User: The target is a BamD-like domain-containing outer membrane lipoprotein from Cytophagales: MKNRLNFTLKPENLVVELLNTAEHYYEQGSYELATSYYTQVIALEPTQANLTYALYMRGMAHYECGEHADALIDWQQAQDLGFEHPWGIDLMELIK

The starting antibody Fv is: VH: QVQLVESGGGVVQPGGSLRLSCAASGFSFRGQFMHWVRQVPGKGLEWVAIILSSRGPTYYADSVQGRFTISRDNSKKTLFLRMNSLRAEDTAVYYCAKENPRLGALYYWGQGTLVTVSS VL: DIQMTQSPSTLSASVGDRVTITCRASQGIKNRLAWYQQKPGKAPKLLIYKASILQSGVPSRFSGSGSGTEFTLTITSLQPEDFATYYCQQHKNGGTFGQGTKVEIK

In silico complex, binder last:
Amino acid sequence: MKNRLNFTLKPENLVVELLNTAEHYYEQGSYELATSYYTQVIALEPTQANLTYALYMRGMAHYECGEHADALIDWQQAQDLGFEHPWGIDLMELIK
Amino acid sequence: QVQLVESGGGVVQPGGSLRLSCAASGFSFRGQFMHWVRQVPGKGLEWVAIILSSRGPTYYADSVQGRFTISRDNSKKTLFLRMNSLRAEDTAVYYCAKENPRLGALYYWGQGTLVTVSS
Amino acid sequence: DIQMTQSPSTLSASVGDRVTITCRASQGIKNRLAWYQQKPGKAPKLLIYKASILQSGVPSRFSGSGSGTEFTLTITSLQPEDFATYYCQQHKNGGTFGQGTKVEIK
């Protein structure tokens, strides 16, 4: 039986739902699940604002798991897209 | 439900030291950016310090740099502010606050603890 | 440092009034602005983030607008519980608060 519920969600609504889910898991300390949901957001080719946010937060989840190389990759990608931390913090300094 | 409860405030002489604590519950605490914000009586709010995530560096307002130390104990879900070389202008209510990681806004605040530096 | 200037410092209003509070940044901060409400003896409460997005549980009579350097908080029908002090905060670089606007009963 084929997936019959996918036809009711528009891409922008799905991105919002996935971001909310990822944020929930991140705030509960479920960083592997948060990474999975941020990865799904990235794969949907979202707006640049949502893409940079998802990369920033996936990097944060990787960092909390001790996966520093993966965090650096995500943060560098976000920075290349023009990401600025909400408080002006240079995330690359967390690892140096 | 997120809760933040500050303690450790009191009266201290100029040049003295004090350590504030903030007990957190209702969230994992680890991986959350935590802040101290103060409010001098009769004045507005002033941001004091941030500690990034569980391994993070710390950042301070210029007015407290070199005198205050923000730290955390993730196993006890507790945030700290050690205040040294206290001055009269450090008299304030000190709040701990939790940032929303998506937006940087301070979503949850404690009720504050009063520090009075008598001069 | 980015300085935030609120106006007015004090505002007298009656229940039912429409009030507008402005906040001006000394340099561009995009939408990195939050509004807080504070009642005497209480911690600040987040009202609005990203300049215009209402925090969950905040009544719809509150709204925010603006970007760059000029921002407004509007209350469309002032209620008795809205008499409080309001602060803006930028967090593009550091976390500078405005000096506050006290909304008092007329």

Where do they meet?

Reply: With each chain numbered sequentially, heavy CDR-H1 and CDR-H3 face target helices bearing the acidic E23, E27 and E64. The target's E84 to I89 loop lies against both chains, with W87 between them. All structures and outcomes here come from computational prediction, with nothing measured in a lab.

User: Can the heavy R102I/G104L design out-bind the start?

Reply: No, it is predicted to fall short. Heavy R102 originally pairs with target E23 and hydrogen-bonds to N20, while the heavy G104 backbone bonds to target W87. Isoleucine cannot replace arginine's polar contacts, but this design has no reliable placement, so the cause is uncertain.

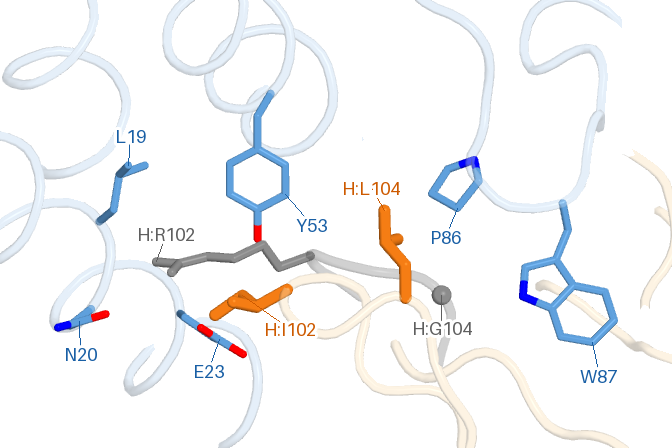
Heavy R102I/G104L overlaid on the earlier pose, with old side chains gray, new ones orange, and target residues including N20, E23 and W87 blue. The close-ups each come from a single predicted structure, whose polar contacts are dashed; the text counts only contacts that most of the models share.

User: How should heavy R30K/G104D rank against the start?

Reply: Above it in predicted binding, so it becomes the baseline. Heavy K30 only grazes target E64, losing arginine's salt bridge, and heavy D104 loses glycine's bond to target W87. Heavy I50 gains packing against that tryptophan, but the contacts do not readily explain the improvement.

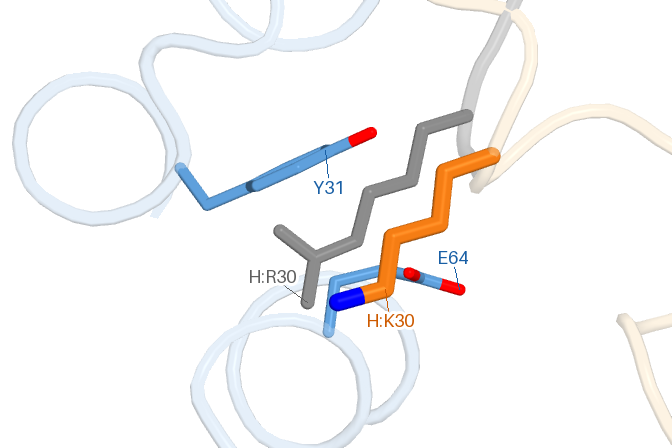
Heavy R30K beside target Y31 and E64.

User: Is light K92R/G94R harmful or helpful?

Reply: Harmful, the prediction suggests. Light R92 keeps the salt bridge to target E84 but loses the backbone bond to G88, and light R94 loses the one to target W87. Backbone pairing with this loop may matter more than added positive charge.

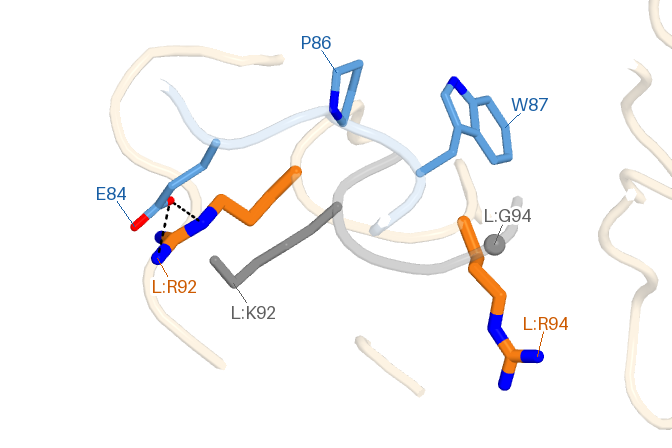
Light K92R/G94R beside target E84, P86 and W87.

User: Suppose heavy S28A/Q32P were present. Would binding be poorer?

Reply: No, it is predicted to improve, and both substitutions carry forward. Heavy A28 still rests against target Q28 but gives up hydrogen bonds to E27 and Y31. Heavy P32 packs against target Y26 and M60, whereas glutamine made little contact. That nonpolar fit may outweigh the lost bonds, though neither substitution is tested alone.

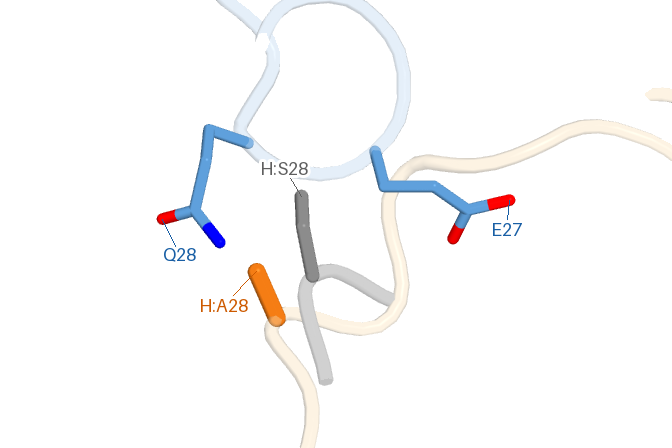
Heavy S28A near target E27 and Q28, with the old binder overlaid on the new pose.

User: Can heavy P32D/K98S out-bind the baseline?

Reply: No, it falls far short in the prediction. Heavy D32 replaces proline's packing with a negative charge near target E27, while heavy S98 loses lysine's salt bridge to that glutamate. Together they probably turn attraction into repulsion.

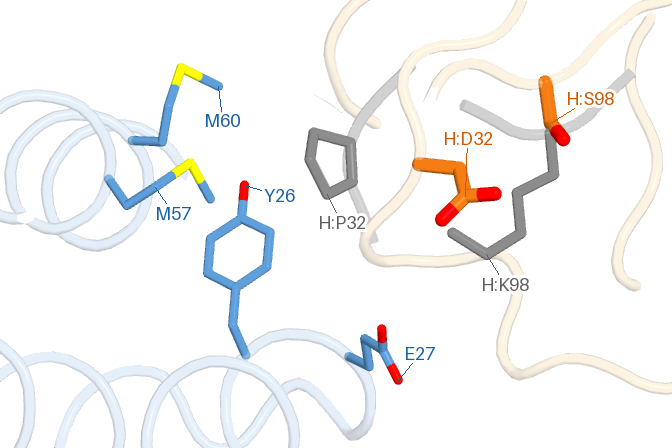
Heavy P32D/K98S near target Y26, E27, M57 and M60.

User: Where does heavy K30E/I50L rank?

Reply: Far below the baseline, as modelled. Heavy L50 touches target W87 and I89 just as isoleucine does. Heavy E30 keeps the backbone bond to target Y31 but lies against E27, which loses its salt bridge with heavy K98. Acid beside acid is a plausible cause.

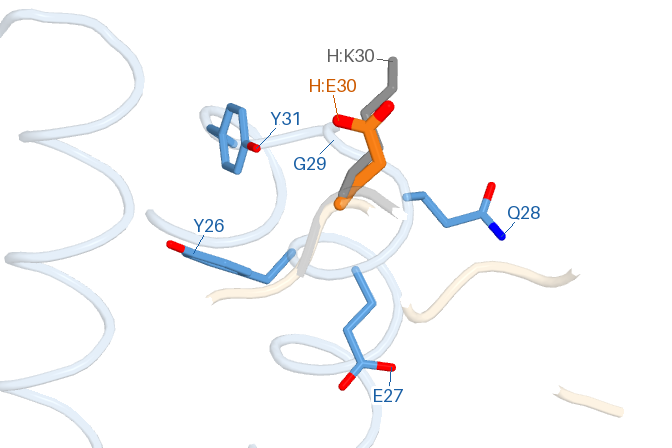
Heavy K30E beside target E27, Q28, G29 and Y31.

User: Does heavy Y59I/E99D help or harm?

Reply: It is predicted to harm. Heavy position 59 still contacts target I89, and heavy position 99 still packs and hydrogen-bonds with target W87. The smaller side chains may fit less snugly, but the unchanged contacts leave that open.

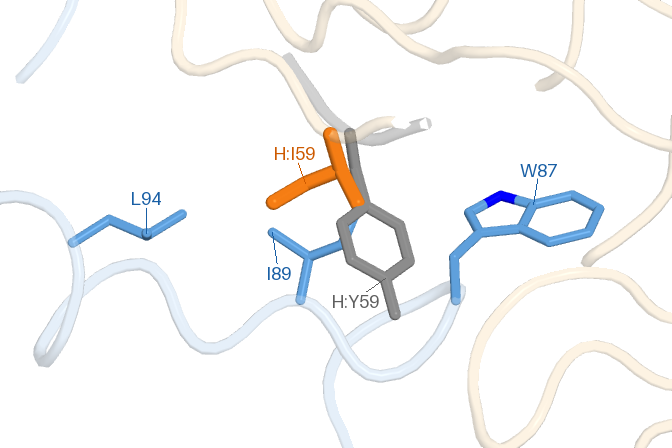
Heavy Y59I near target W87, I89 and L94.

User: Would heavy P57L make a poorer binder?

Reply: No, a better one by prediction, and it becomes the baseline. In CDR-H2, proline's contacts with target L91 and L94 give way to leucine's with target Y63. Heavy S53 also meets that tyrosine, and heavy S54 gains a hydrogen bond to target Y31. Leucine's reach and freer backbone may help the loop settle against the helices.

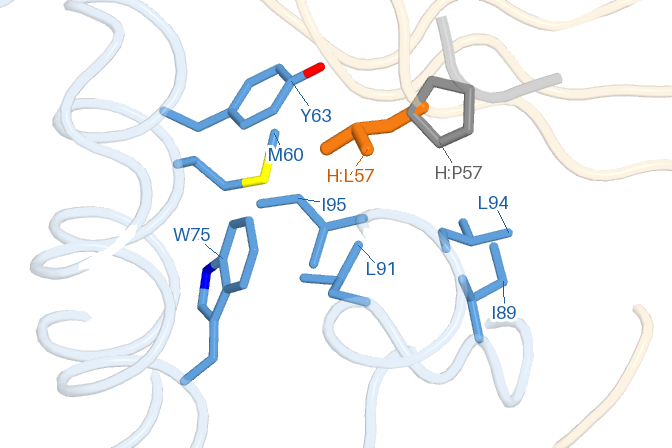
Heavy P57L among target M60, Y63, L91 and L94.

User: Can heavy R102K with light G94N beat the baseline?

Reply: No, its predicted binding is far weaker. Heavy K102 still reaches target N20 and Y53 but loses arginine's salt bridge to E23 and packing against L19. Light N94 retains the backbone bond to target W87. This suggests that arginine's length and broad tip matter, though the light substitution may contribute.

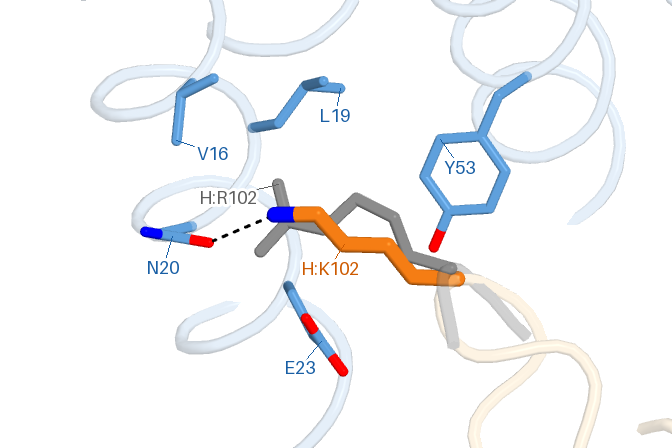
Heavy R102K near target L19, N20, E23 and Y53.

User: How should light R32F/N93S be ranked?

Reply: Above the baseline in the prediction, so both are kept. Light R32 forms a salt bridge and hydrogen bonds around target E84 and H85, whereas light F32 simply packs against target E84 and P86. Light position 93 stays peripheral, and light H91 regains a bond to the target P86 backbone. An aromatic face may suit this proline-containing loop.

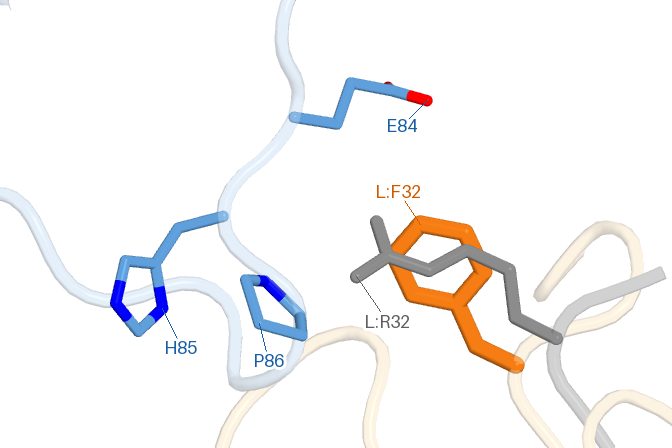
Light R32F beside target E84, H85 and P86.

User: Is heavy P32I with light G94S harmful or helpful?

Reply: Harmful, as computed. Heavy I32 keeps the contact with target Y26, and light S94 the bond to target W87. However, heavy K30 moves from target Q28, G29 and Y31 toward E64, so proline may have been holding CDR-H1 in a useful shape.

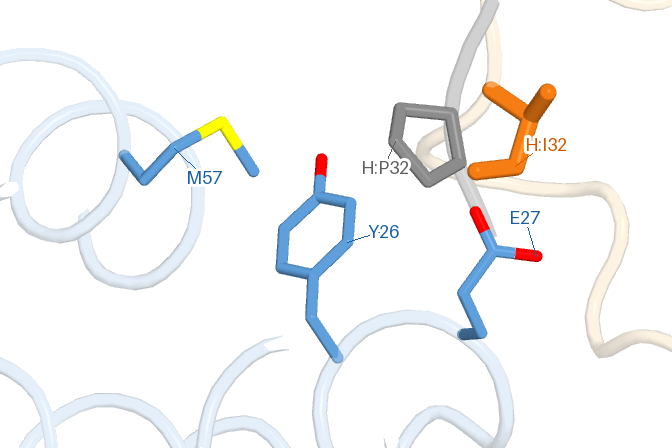
Heavy P32I near target Y26, E27 and M57.

User: Suppose heavy P101Q were present. Would binding suffer?

Reply: Yes, it is expected to. This CDR-H3 proline sits against target E23, whereas glutamine only brushes that residue and its surroundings. Despite new CDR-H2 contacts, heavy S54 loses its bond to target Y31. A compact, rigid residue seems to fit better.

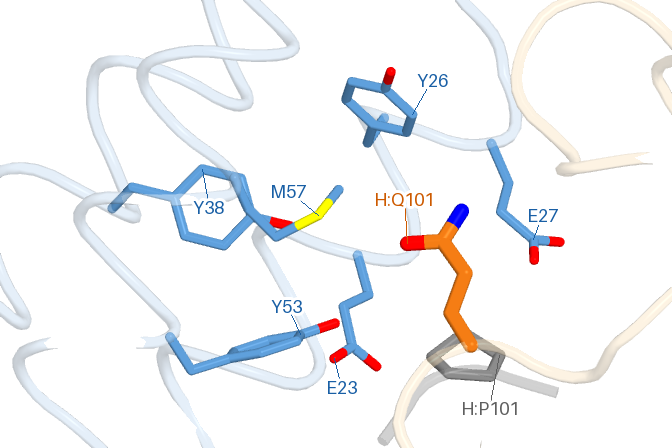
Heavy P101Q among target E23, Y26, Y53 and M57.

User: Can heavy P101N with light H91Y out-bind the baseline?

Reply: No, it is predicted to fall far short. Heavy N101 loses proline's contact with target E23 and finds no stable replacement. Light Y91 still engages target W87 but lacks histidine's hydrogen bond to the P86 backbone. Either loss could contribute.

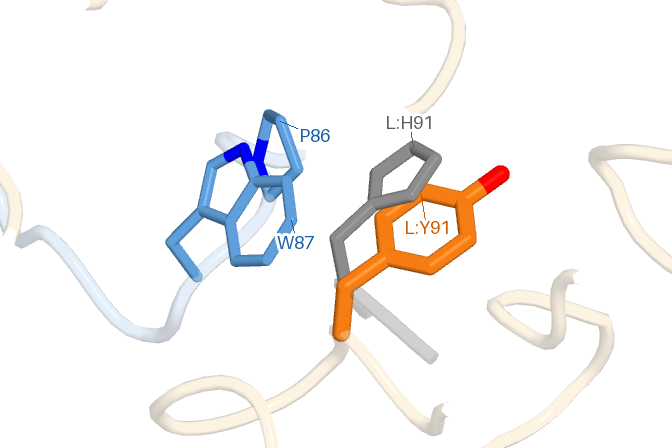
Light H91Y beside target P86 and W87.

User: Where does heavy A28P with light G94R rank?

Reply: About level in predicted binding, so the baseline stays. Heavy P28 adds target E27 to alanine's contact with Q28. Light R94 keeps the backbone bond to target W87 this time, so arginine there need not break it.

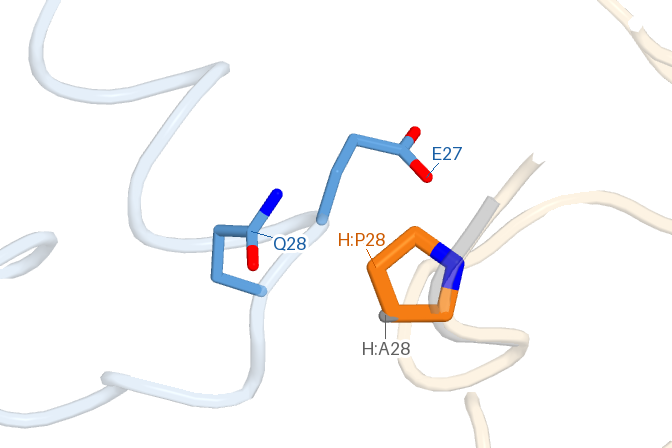
Heavy A28P beside target E27 and Q28.

User: Does heavy L52W with light S93N help or harm?

Reply: It harms predicted binding greatly. Light N93, like serine, only skims the target loop. Heavy W52 keeps leucine's contact with target I89 and adds L91, but heavy S54, E99 and P101 lose contacts. The bulky ring may push other parts of the binder out of place.

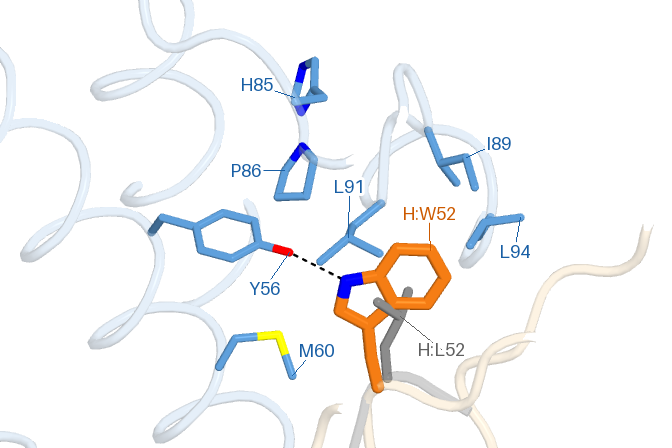
Heavy L52W among target M60, I89, L91 and L94.

User: Would heavy S54A with light G95D make a poorer binder?

Reply: Yes, a far poorer one by prediction. Heavy A54 lacks serine's hydroxyl and loses the hydrogen bonds to target Y31 and E64. Light D95 presses against target W87, which glycine hardly reaches, and heavy E99 loses its bond to that ring. Lost bonds and a crowded charge may both cost.

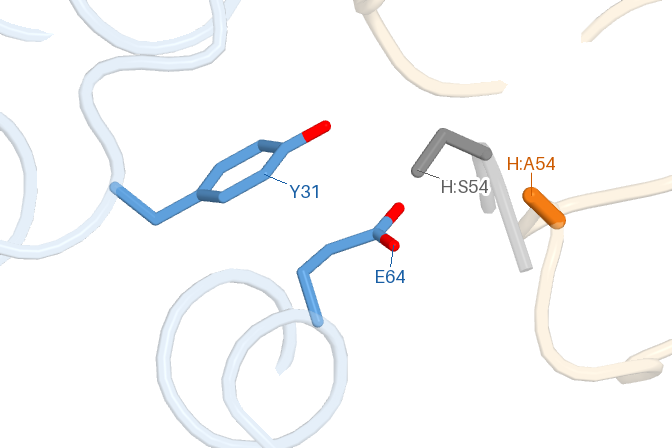
Heavy S54A beside target Y31 and E64.

User: Can heavy I50F/S54I beat the baseline?

Reply: No, its modelled binding is far weaker. Heavy F50 turns a glancing contact with target W87 and I89 into packing, and heavy I54 leaves target Y31 and E64 for Y63, L91 and L94. The pose shifts and heavy K30 loses its hold, so the added hydrophobic contact apparently comes at the expense of overall fit.

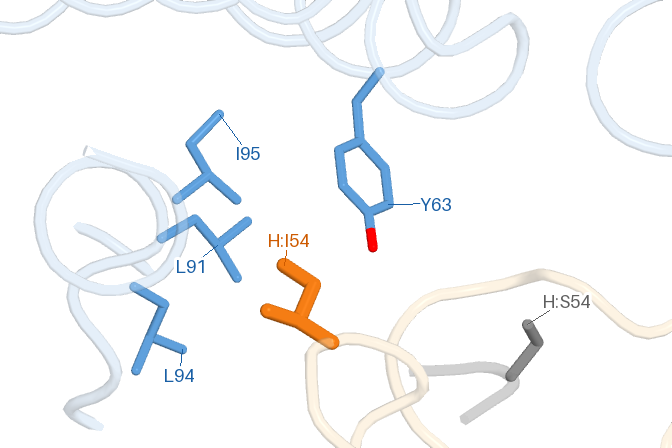
Heavy S54I near target Y63, L91 and L94, with the old binder overlaid on the new pose.

User: How should heavy L106F rank?

Reply: Below the baseline, as predicted. Either side chain contacts target W87, but with phenylalanine heavy P32 leaves target Y26 and heavy F33 leaves target Y56. Extra bulk beside the tryptophan may disturb how CDR-H1 sits.

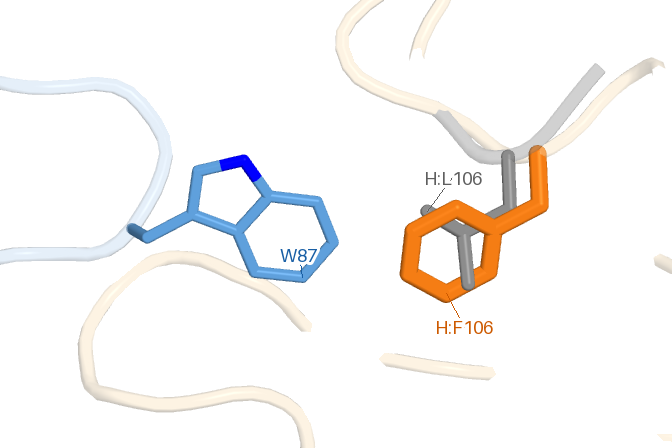
Heavy L106F beside target W87.

User: Which design is best overall, and what does this target want?

Reply: The best carries heavy S28A/R30K/Q32P/P57L/G104D and light R32F/N93S. Its interface is confidently modelled, and its predicted binding is far better than the start's: VH: QVQLVESGGGVVQPGGSLRLSCAASGFAFKGPFMHWVRQVPGKGLEWVAIILSSRGLTYYADSVQGRFTISRDNSKKTLFLRMNSLRAEDTAVYYCAKENPRLDALYYWGQGTLVTVSS VL: DIQMTQSPSTLSASVGDRVTITCRASQGIKNFLAWYQQKPGKAPKLLIYKASILQSGVPSRFSGSGSGTEFTLTITSLQPEDFATYYCQQHKSGGTFGQGTKVEIK

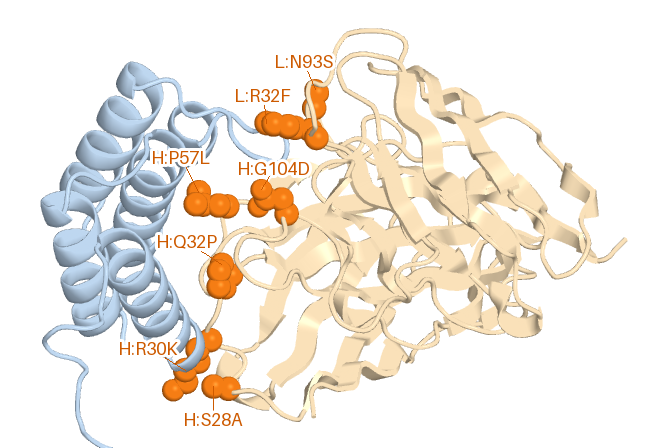
The final complex, with the target pale blue, the binder pale orange and substituted side chains as orange spheres.

The predictions favor enclosing target W87 with heavy H35, E99 and L106 and light Q89 and H91, while the CDR-L3 backbone pairs with target W87 and G88. On the acidic helix, they favor heavy K98 against target E27 and heavy R102 against target E23.

They also favor nonpolar packing: heavy P32 on target Y26, heavy P101 on target E23, heavy L57 by target Y63, and light F32 on target P86. A small hydroxyl side chain at heavy position 54 suits target Y31 and E64. Of the retained substitutions, only heavy P57L is tested alone.

They argue against acids near target E27, replacing the prolines at heavy positions 32 and 101, and large aromatics at heavy positions 50, 52 and 106, where added bulk accompanies lost contacts elsewhere.